Mutating an antibody Fv against a DUF503 domain-containing protein

The target is a DUF503 domain-containing protein: MEPPHVGVMTLHFQVYGCETVRDKKRVFAPMRRIWGKEPDLAVAEIADQDDPGLATWSVVTTGPDPQLLQHRLQEVEKAILARIDAPILDTKVEID

The starting Fv, with VH and VL each numbered sequentially, is: VH: EVQLVESGGGLVQPGGSLRLSCAASGFTISSYWIHWVRQAPGKGLEWIGEIRADLGVANVHEKFKDRFTISVDKAKNSAYLQMNSLRAEDTAVYYCTRRRRTPLGLLILDVWGQGTLVTVSS VL: DIQLTQSPSSLSASVGDRVTITCRASESLSDDGVNDLQWYQQKPGKAPKLLIYAADELESGVPSRFSGSGSGTDFTLTISSLQPEDFATYYCQQLYATPTFGQGTKLEIK

This is the structural model for those sequences.
């Protein structure tokens, strides 16, 4: 049995127009609603939870081929950018 | 004053290609997201995809991802839907619409064009 | 994708009638008491027009005879006293996840 590979994408966002953390939560609700429901993805906010002006999200995937994982995460990043109403400050991708 | 106008529809044969335009006036397209939605004759509304106009980054529904591409030209204040490998079931009125965030933080499609008809017929 | 099922598919009513249209979502559209459910009106040959957002918030310029209610998975559009210009097709819509529309409810003059 071949060991699986793991891909981790970390997204750092600047958030505008939010007075409270509750306002920010609504901006990022699609993260769990869309990508958190994909069978091959795990999605969580991992930092800046108490700051209404910043958000840090992680997307994790696994599979047998690291090049396919990188392609998958690139597609997911594009979809996130097209939907989430916040600018990305930085994206980091690490494959095991 | 705020308007979206679709153009580029027409008659095309199966397997053909067509590029639709969505011209914005009364607002700067790069400050918004543009969505494409279609409606087959006598049928309901079907979402195609979205684009973040400032970055030109699009998300197209899996159903259309292989054949349809969404793009934007900020200088022309316009968005585009490129449709390839067209089929009879793609016959529809195609709308572009603008996404806005409401005070409650929800997203809505507040401005719609009047639509452009695409007919795919042999 | 989240399925939105409208009921009825069509109905006939007279000017002055009270009309109720329902929309059921295949999963909850609610976050912190805010429901991501919109209602649109569409007349033949015209683009959809937004009536209601967040299940019960009336869009600016929409007559007060239109109202929305419901939460979670079950939502209702009500027209309290039909006017001649209200005969149209009505769609519910969500942007909670990948956008989807209900199949539509055609409201016809009796």
């Amino acid at each position: 049995m071949e060991p699986p590979h793991v891909g981790v994408m970390t997204l750092h966002f600047q958030v505008y127009g939010c007075e409270t953390v509750r306002d920010k939560k609504r901006v990022f609700a699609p993260m769990r609603r869309i990508w958190g429901k994909e069978p091959d993805l795990a999605v969580a906010e991992i930092a800046d939870q108490d700051d209404p002006g910043l958000a840090t999200w992680s997307v994790v995937t696994t599979g047998p081929d690291p090049q396919l994982l990188q392609h998958r995460l690139q597609e997911v990043e594009k979809a996130i950018l097209a939907r989430i109403d916040a600018p990305i400050l930085d994206t980091k991708v690490e494959i095991d | 004053e705020v308007q979206l106008v679709e153009s580029g529809g027409g008659l095309v044969q199966p397997g053909g290609s067509l590029r639709l335009s969505c011209a914005a006036s009364g607002f700067t397209i790069s400050s918004y997201w543009i969505h494409w939605v279609r409606q087959a004759p006598g049928k309901g509304l079907e979402w195609i995809g979205e684009i973040r106009a400032d970055l030109g980054v699009a998300n197209v529904h899996e159903k259309f991802k292989d054949r349809f591409t969404i793009s934007v030209d900020k200088a022309k204040n316009s968005a585009y839907l490129q449709m390839n490998s067209l089929r009879a079931e793609d016959t529809a009125v195609y709308y572009c619409t603008r996404r806005r965030r409401t005070p409650l933080g929800l997203l809505i499609l507040d401005v719609w064009g009047q639509g452009t008809l695409v007919t795919v017929s042999s | 994708d989240i399925q939105l099922t409208q009921s009825p598919s069509s109905l006939s009513a007279s000017v002055g009638d009270r009309v109720t249209i329902t929309c059921r979502a295949s999963e909850s559209l609610s976050d912190d008491g805010v429901n991501d459910l919109q209602w649109y009106q569409q007349k033949p040959g015209k683009a959809p027009k937004l009536l209601i957002y967040a299940a019960d918030e009336l869009e600016s310029g929409v007559p007060s005879r239109f109202s929305g209610s419901g939460s979670g998975t079950d939502f209702t559009l009500t027209i309290s006293s039909l006017q001649p210009e209200d005969f149209a097709t009505y769609y519910c819509q969500q942007l909670y996840a990948t956008p989807t529309f209900g199949q539509g409810t055609k409201l016809e003059i009796k």

Every structure and every change in binding described here is a computational prediction, unconfirmed by measurement.

Q: What affinity change is expected from VH G105->F in CDR-H3 together with VL L29->P in CDR-L1?

A: A predicted increase, and both mutations are kept. The glycine only grazes target R26, whereas phenylalanine lies against target G17, C18, D23 and R26, where a loop meets a helix. VL position 29 makes no lasting contact either way. The ring plausibly helps by covering unused surface, but neither mutation is tested alone.

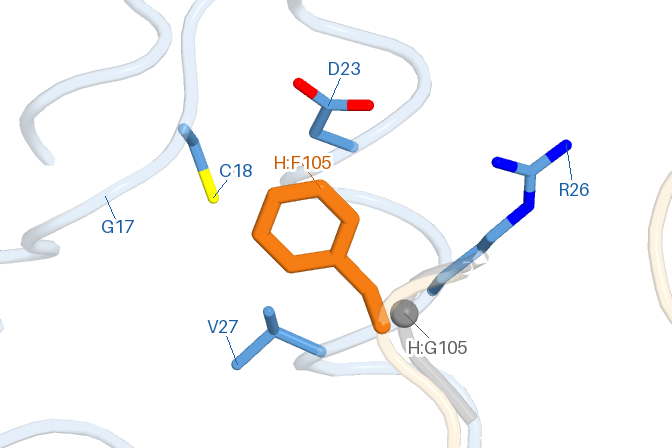
VH G105->F, with the old side chain in gray, the new in orange, and target G17, C18, D23, R26 and V27 in blue. In every panel, a dashed line is a polar contact in that particular model; the text goes by what most predictions agree on, which may be fewer bonds.

Q: Does binding strengthen or weaken with VL A97->I in CDR-L3?

A: It is predicted to weaken greatly, so alanine stays. Its backbone hydrogen-bonds to target R83, and the mutant cannot be placed reliably on the target. A branched side chain may be hard to accommodate in this version of the binder.

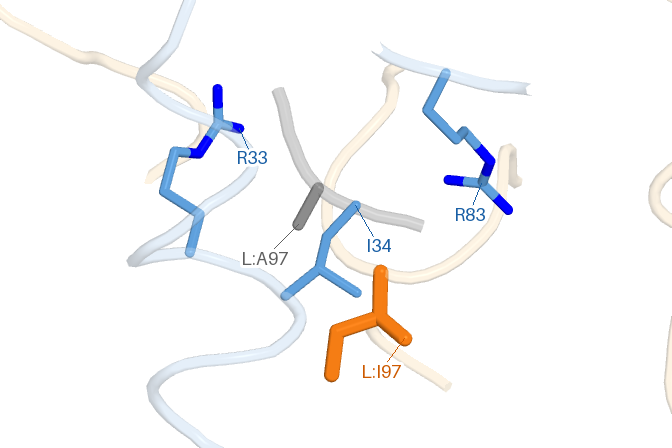
VL A97->I beside target R33, I34 and R83.

Q: How do VH R52->T in CDR-H2 and VL S30->K in CDR-L1 affect the bound state?

A: The modelled complex is strongly destabilised, and both are dropped. VH R52 hydrogen-bonds to the backbone of target A86, and the backbone of VL S30 to target R33. Threonine probably lacks the arginine's reach, but with paired mutations and no trustworthy pose, the cause stays open.

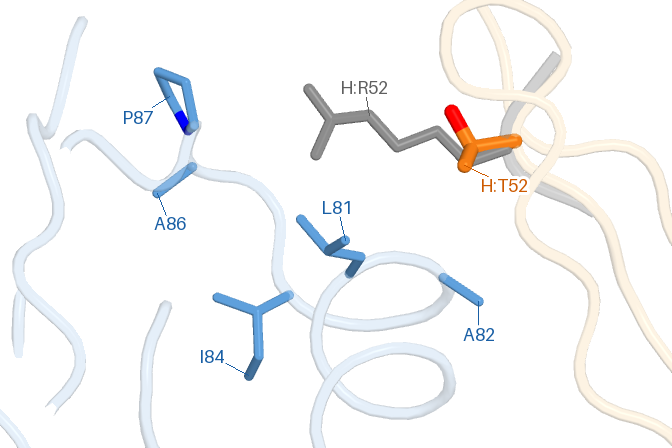
VH R52->T, laid onto the earlier design's pose, near target L81, A82, I84, A86 and P87.

Q: Which should bind more strongly, VL Y96->N in CDR-L3 or the best design so far?

A: The best design so far, by a wide predicted margin. The tyrosine rests against target A29 and R33 and hydrogen-bonds to R33. The mutant's placement is uncertain, but a small amide is unlikely to cover this helix as an aromatic ring does.

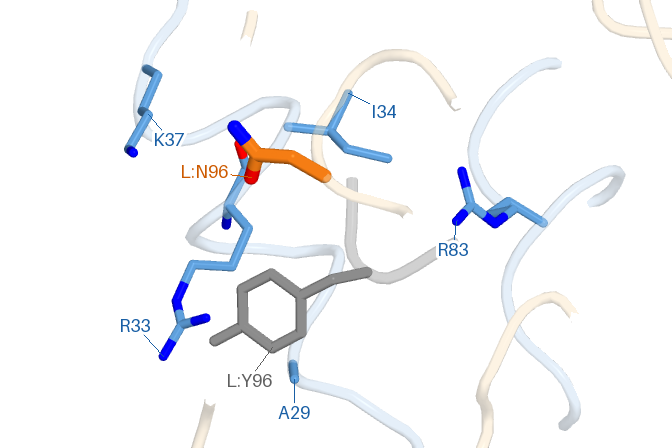
VL Y96->N, laid onto the earlier design's pose, near target A29, R33, I34, K37 and R83.

Q: A quick check on VL L95->N in CDR-L3: gain, loss or wash?

A: A large computed loss, so leucine stays. The backbone hydrogen bond to target R83 survives, while VH E50 loses its contact with target A82. The hydrophobic leucine may support the shape of the binding site in a way that polar asparagine cannot.

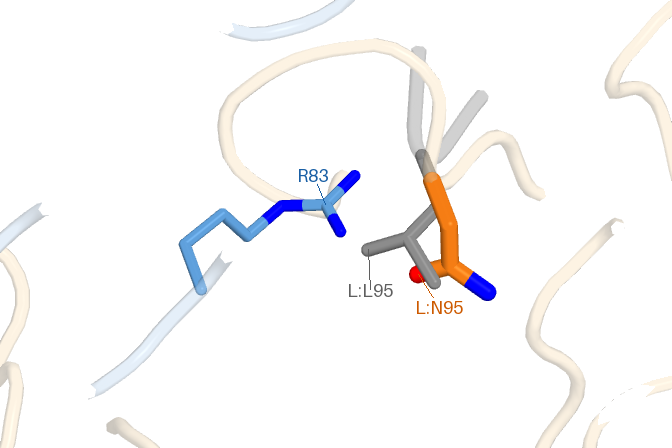
VL L95->N beside target R83.

Q: What change in affinity would you expect from VL T98->I in CDR-L3?

A: None to speak of is predicted, and threonine stays. It only brushes target I34 and R83. Isoleucine settles against target I34, and VL D32 gains a salt bridge to target R22, yet these added contacts bring no clear benefit.

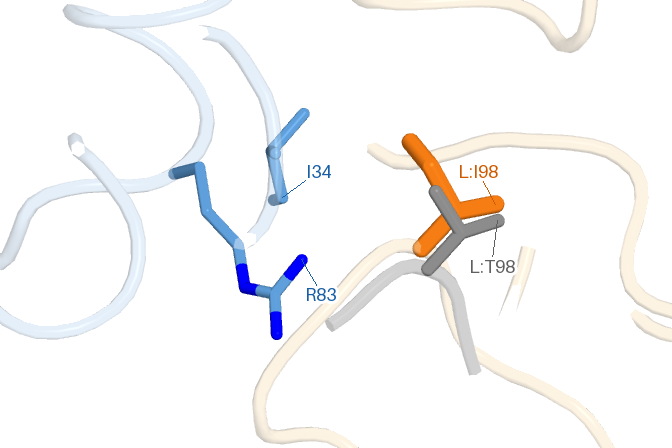
VL T98->I beside target I34 and R83.

Q: Is binding tighter or looser with VH E50->R in CDR-H2?

A: It is predicted to be far looser, and the mutant is discarded. The glutamate lies against target A82 and R83. No dependable pose emerges for the mutant, but a longer, positive side chain would plausibly repel target R83, which already has VH R99 nearby.

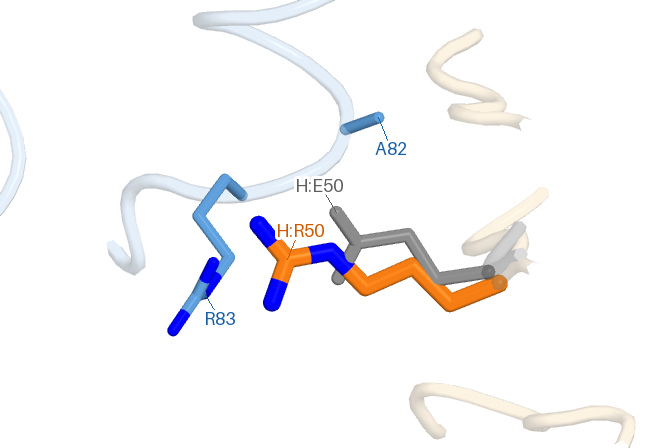
VH E50->R, laid onto the earlier design's pose, near target A82 and R83.

Q: What happens to the bound state when VH R52->K is combined with VL A97->I?

A: It is greatly destabilised in the prediction, so neither is kept. The original residues hydrogen-bond to target A86 and R83 respectively, and the mutant finds no convincing pose. Lysine retains arginine's charge without its flat, hydrogen-bonding guanidinium group. However, VL A97->I alone already does badly in this design, so the lysine cannot be judged separately.

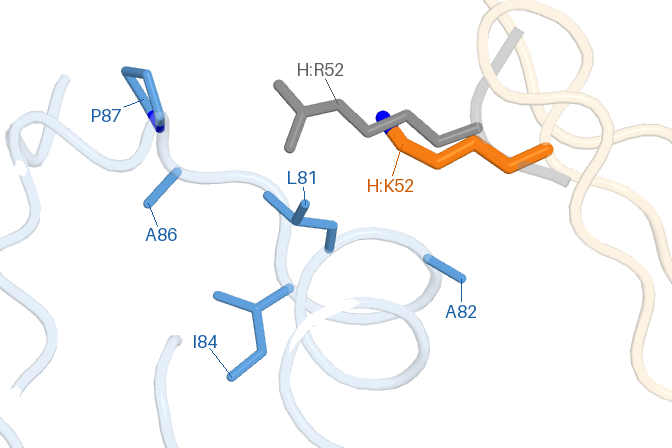
VH R52->K near target L81, A82, I84, A86 and P87.

Q: Rank VH I108->V in CDR-H3 against the best design so far: which binds more strongly?

A: The mutant is predicted to be stronger and becomes the best design so far. Neither side chain keeps contact with the target. Elsewhere, VH W33 gains packing against target A82, and VL D31 and D32 form salt bridges to target R33 and R22 respectively, while VL Y96 leaves target A29. Trimming the side chain may let the loops settle differently, an indirect effect.

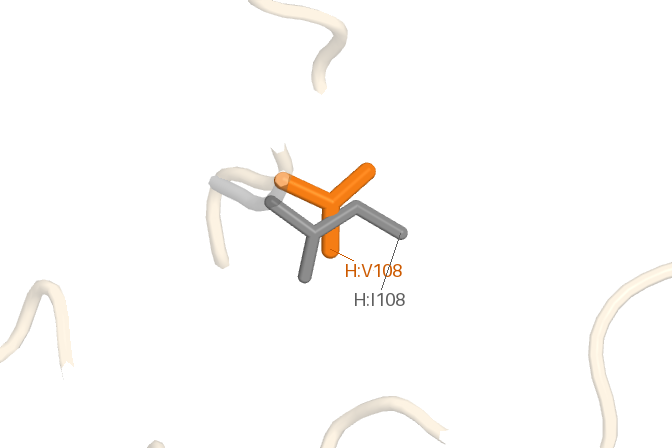
VH I108->V, with no target residue close enough to be drawn.

Q: With VH V108 in place, is VL A97->I a gain, a loss or a wash?

A: A large predicted loss, and alanine remains. Isoleucine reaches target R33 and I34, but the backbone hydrogen bond to target R83 disappears. Although VH L55 picks up target L81, VH E50 loses target R83, VH N59 loses target A79, and VL D32 loses its salt bridge to target R22. Here the new packing seems to come at the expense of established contacts.

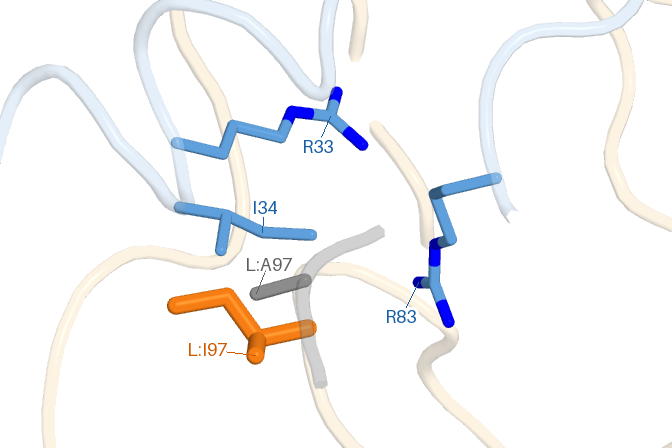
VL A97->I with target R33, I34 and R83.

Q: What is the expected affinity change for VL L95->N in this updated design?

A: A large predicted decrease, so it is not adopted. Leucine now only skims target R83, whereas asparagine hydrogen-bonds to it through both backbone and side chain. However, VH R99 loses its bond to the backbone of target A82, and VH L107 comes away from target D85. This again suggests a supporting role for the leucine.

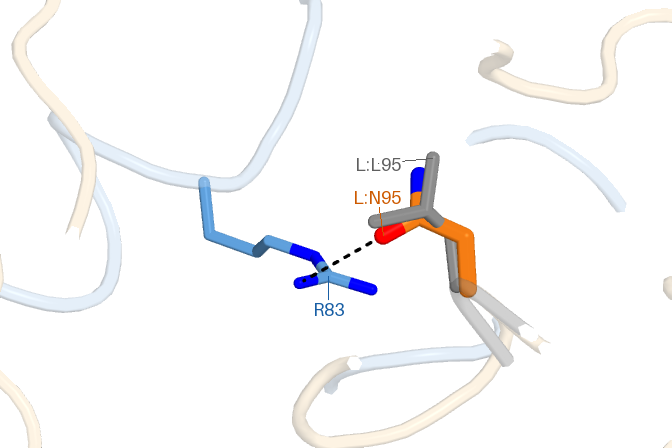
VL L95->N with target R83.

Q: Can you tell me whether binding to the target gets worse or better with VL P99->T in CDR-L3?

A: Much worse, as computed, and proline stays. It sits against target R83, and the mutant has no reliable bound structure. Proline restricts the backbone, so replacing it may loosen the loop as well as remove that contact.

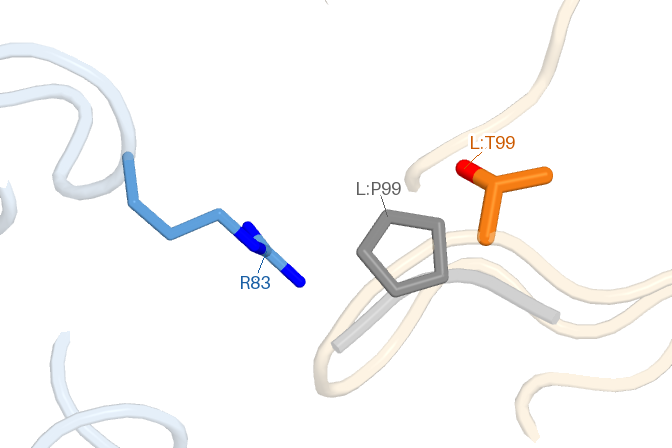
VL P99->T beside target R83.

Q: How would you characterise the effect of VH F105->Y and VH L107->I, both in CDR-H3, on the bound state?

A: The predicted bound state is much less stable, and both are dropped. Tyrosine adds hydrogen bonds to target D23 and the backbone of target G17 but loses the ring's contact with target R26. Isoleucine only grazes target R83 and D85, where leucine rested against D85, and VH W33 loses its packing with target A82. Burying a hydroxyl or moving a side-chain branch could each be costly, and this mutant does not separate them.

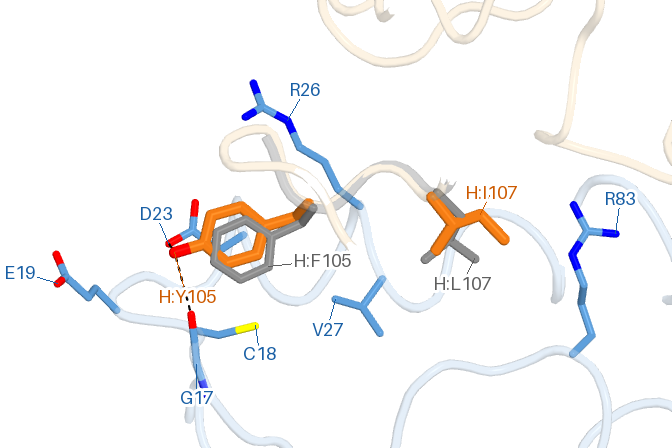
VH F105->Y and VH L107->I among target G17, C18, E19, D23, R26, V27 and R83.

Q: Which ranks higher, the best design so far or a mutant with VH R52->M and, in CDR-L1, VL E27->Q?

A: The best design so far is predicted to bind far more strongly. Methionine cannot donate the arginine's hydrogen bond to the backbone of target A86, and neutral glutamine cannot replace the glutamate's salt bridge to target K37. Either could matter, and the mutant's pose is too uncertain to say more.

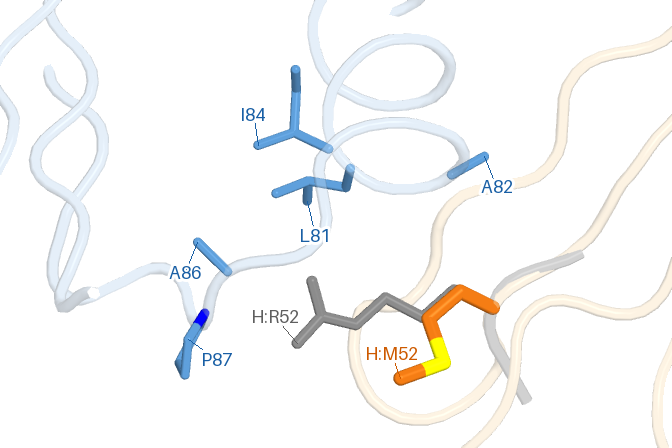
VH R52->M, laid onto the earlier design's pose, near target L81, A82, I84, A86 and P87.

Q: Now VH W33->T in CDR-H1: gain, loss or wash?

A: A predicted gain, and it is carried forward. Tryptophan lies against target A82 and D85 and hydrogen-bonds to the A82 backbone, while threonine scarcely reaches A82. In exchange, VH R52 bonds to the backbone of target I84, VH L55 meets target L81 and VH R99 leans on target R83, although VL Y96 loses its hydrogen bond to target R33. Removing the bulky ring may let neighbouring residues fit more closely.

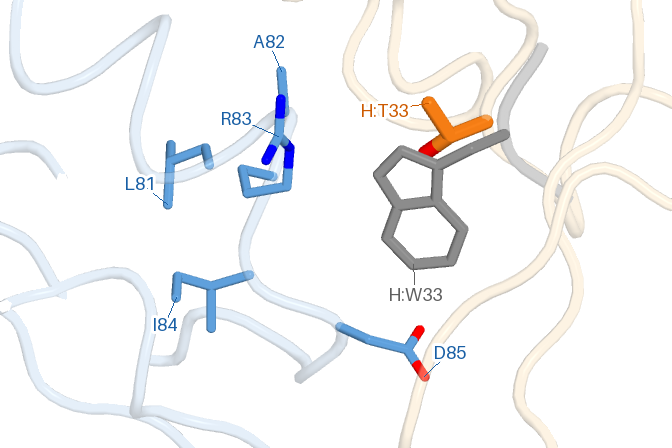
VH W33->T near target L81, A82, R83, I84 and D85.

Q: With VH T33 present, what affinity change is expected from VL T98->I?

A: Essentially none is computed, so threonine is retained. Both side chains make only glancing contact with target I34 and R83, which suggests that this position has little preference between them.

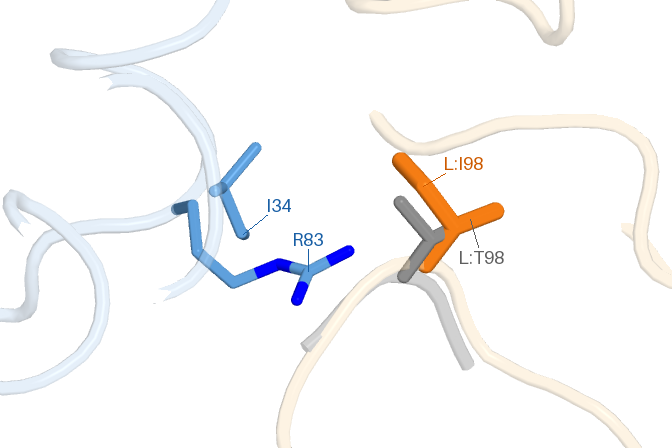
VL T98->I with target I34 and R83.

Q: Does binding strengthen or weaken when VH Y32->S in CDR-H1 accompanies VL A97->I?

A: It strengthens, according to the prediction, and both are kept. VH position 32 has no persistent target contact before or after. This time the isoleucine lies against target R33 and I34 while preserving the backbone hydrogen bond to target R83. VL D32 gains a backbone hydrogen bond to target R26, while VH F105 loses target G17 and VL E27 loses its salt bridge to target K37. VH S32, the earlier VH T33 or both may help the isoleucine fit, but no mutant isolates the cause.

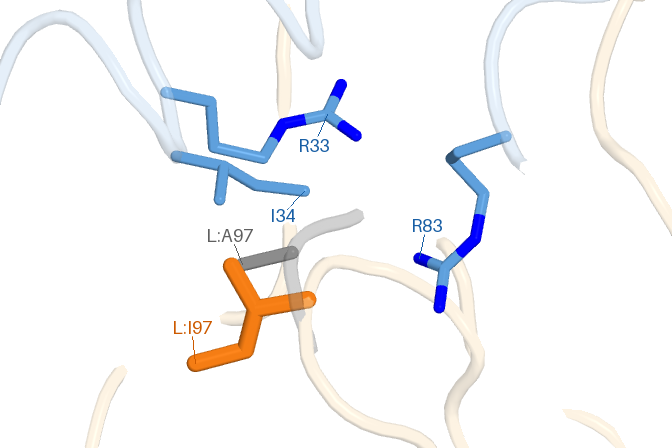
VL A97->I near target R33, I34 and R83.

The best design overall carries VH Y32->S, W33->T, G105->F and I108->V with VL L29->P and A97->I. It has a confidently modelled interface and is predicted to bind far better than the start.

Its sequence is: VH: EVQLVESGGGLVQPGGSLRLSCAASGFTISSSTIHWVRQAPGKGLEWIGEIRADLGVANVHEKFKDRFTISVDKAKNSAYLQMNSLRAEDTAVYYCTRRRRTPLFLLVLDVWGQGTLVTVSS VL: DIQLTQSPSSLSASVGDRVTITCRASESPSDDGVNDLQWYQQKPGKAPKLLIYAADELESGVPSRFSGSGSGTDFTLTISSLQPEDFATYYCQQLYITPTFGQGTKLEIK

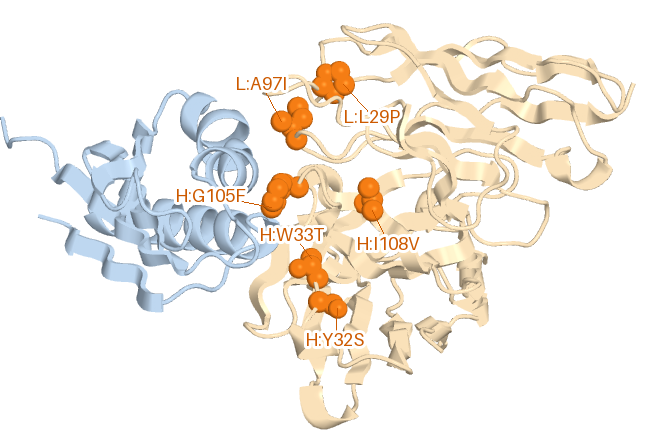
The whole final complex, with the target in pale blue, the binder in pale orange and the side chains that differ from the start as orange spheres.

The predictions favour a binder that surrounds target R83 and grips the loop after it. That means an acidic VH E50 to pair with target R83, a hydrophobic VL L95 beside it, a preserved backbone hydrogen bond from VL position 97, and proline at VL position 99. Arginines at VH positions 52, 99 and 101 donate hydrogen bonds to the target's backbone, and VH R101 also pairs with target D85. Hydrophobic VH L55 and V57 cover the area around target L81, and VH L107 rests on target D85.

Along the target's stretch from R22 to I34, the predictions favour aromatic rings at VH F105 and VL Y96, with acidic VL D31 and D32 facing the target's arginines. Smaller side chains do better at VH positions 33 and 108, and isoleucine at VL position 97 appears in an improved design only alongside VH S32 and T33. The predictions argue against a positive charge at VH position 50, asparagine at VL position 95 or 96, and adding a local contact at the cost of the surrounding fit. Keeping VH R52 also looks prudent, although its replacements are only ever tested with a second mutation.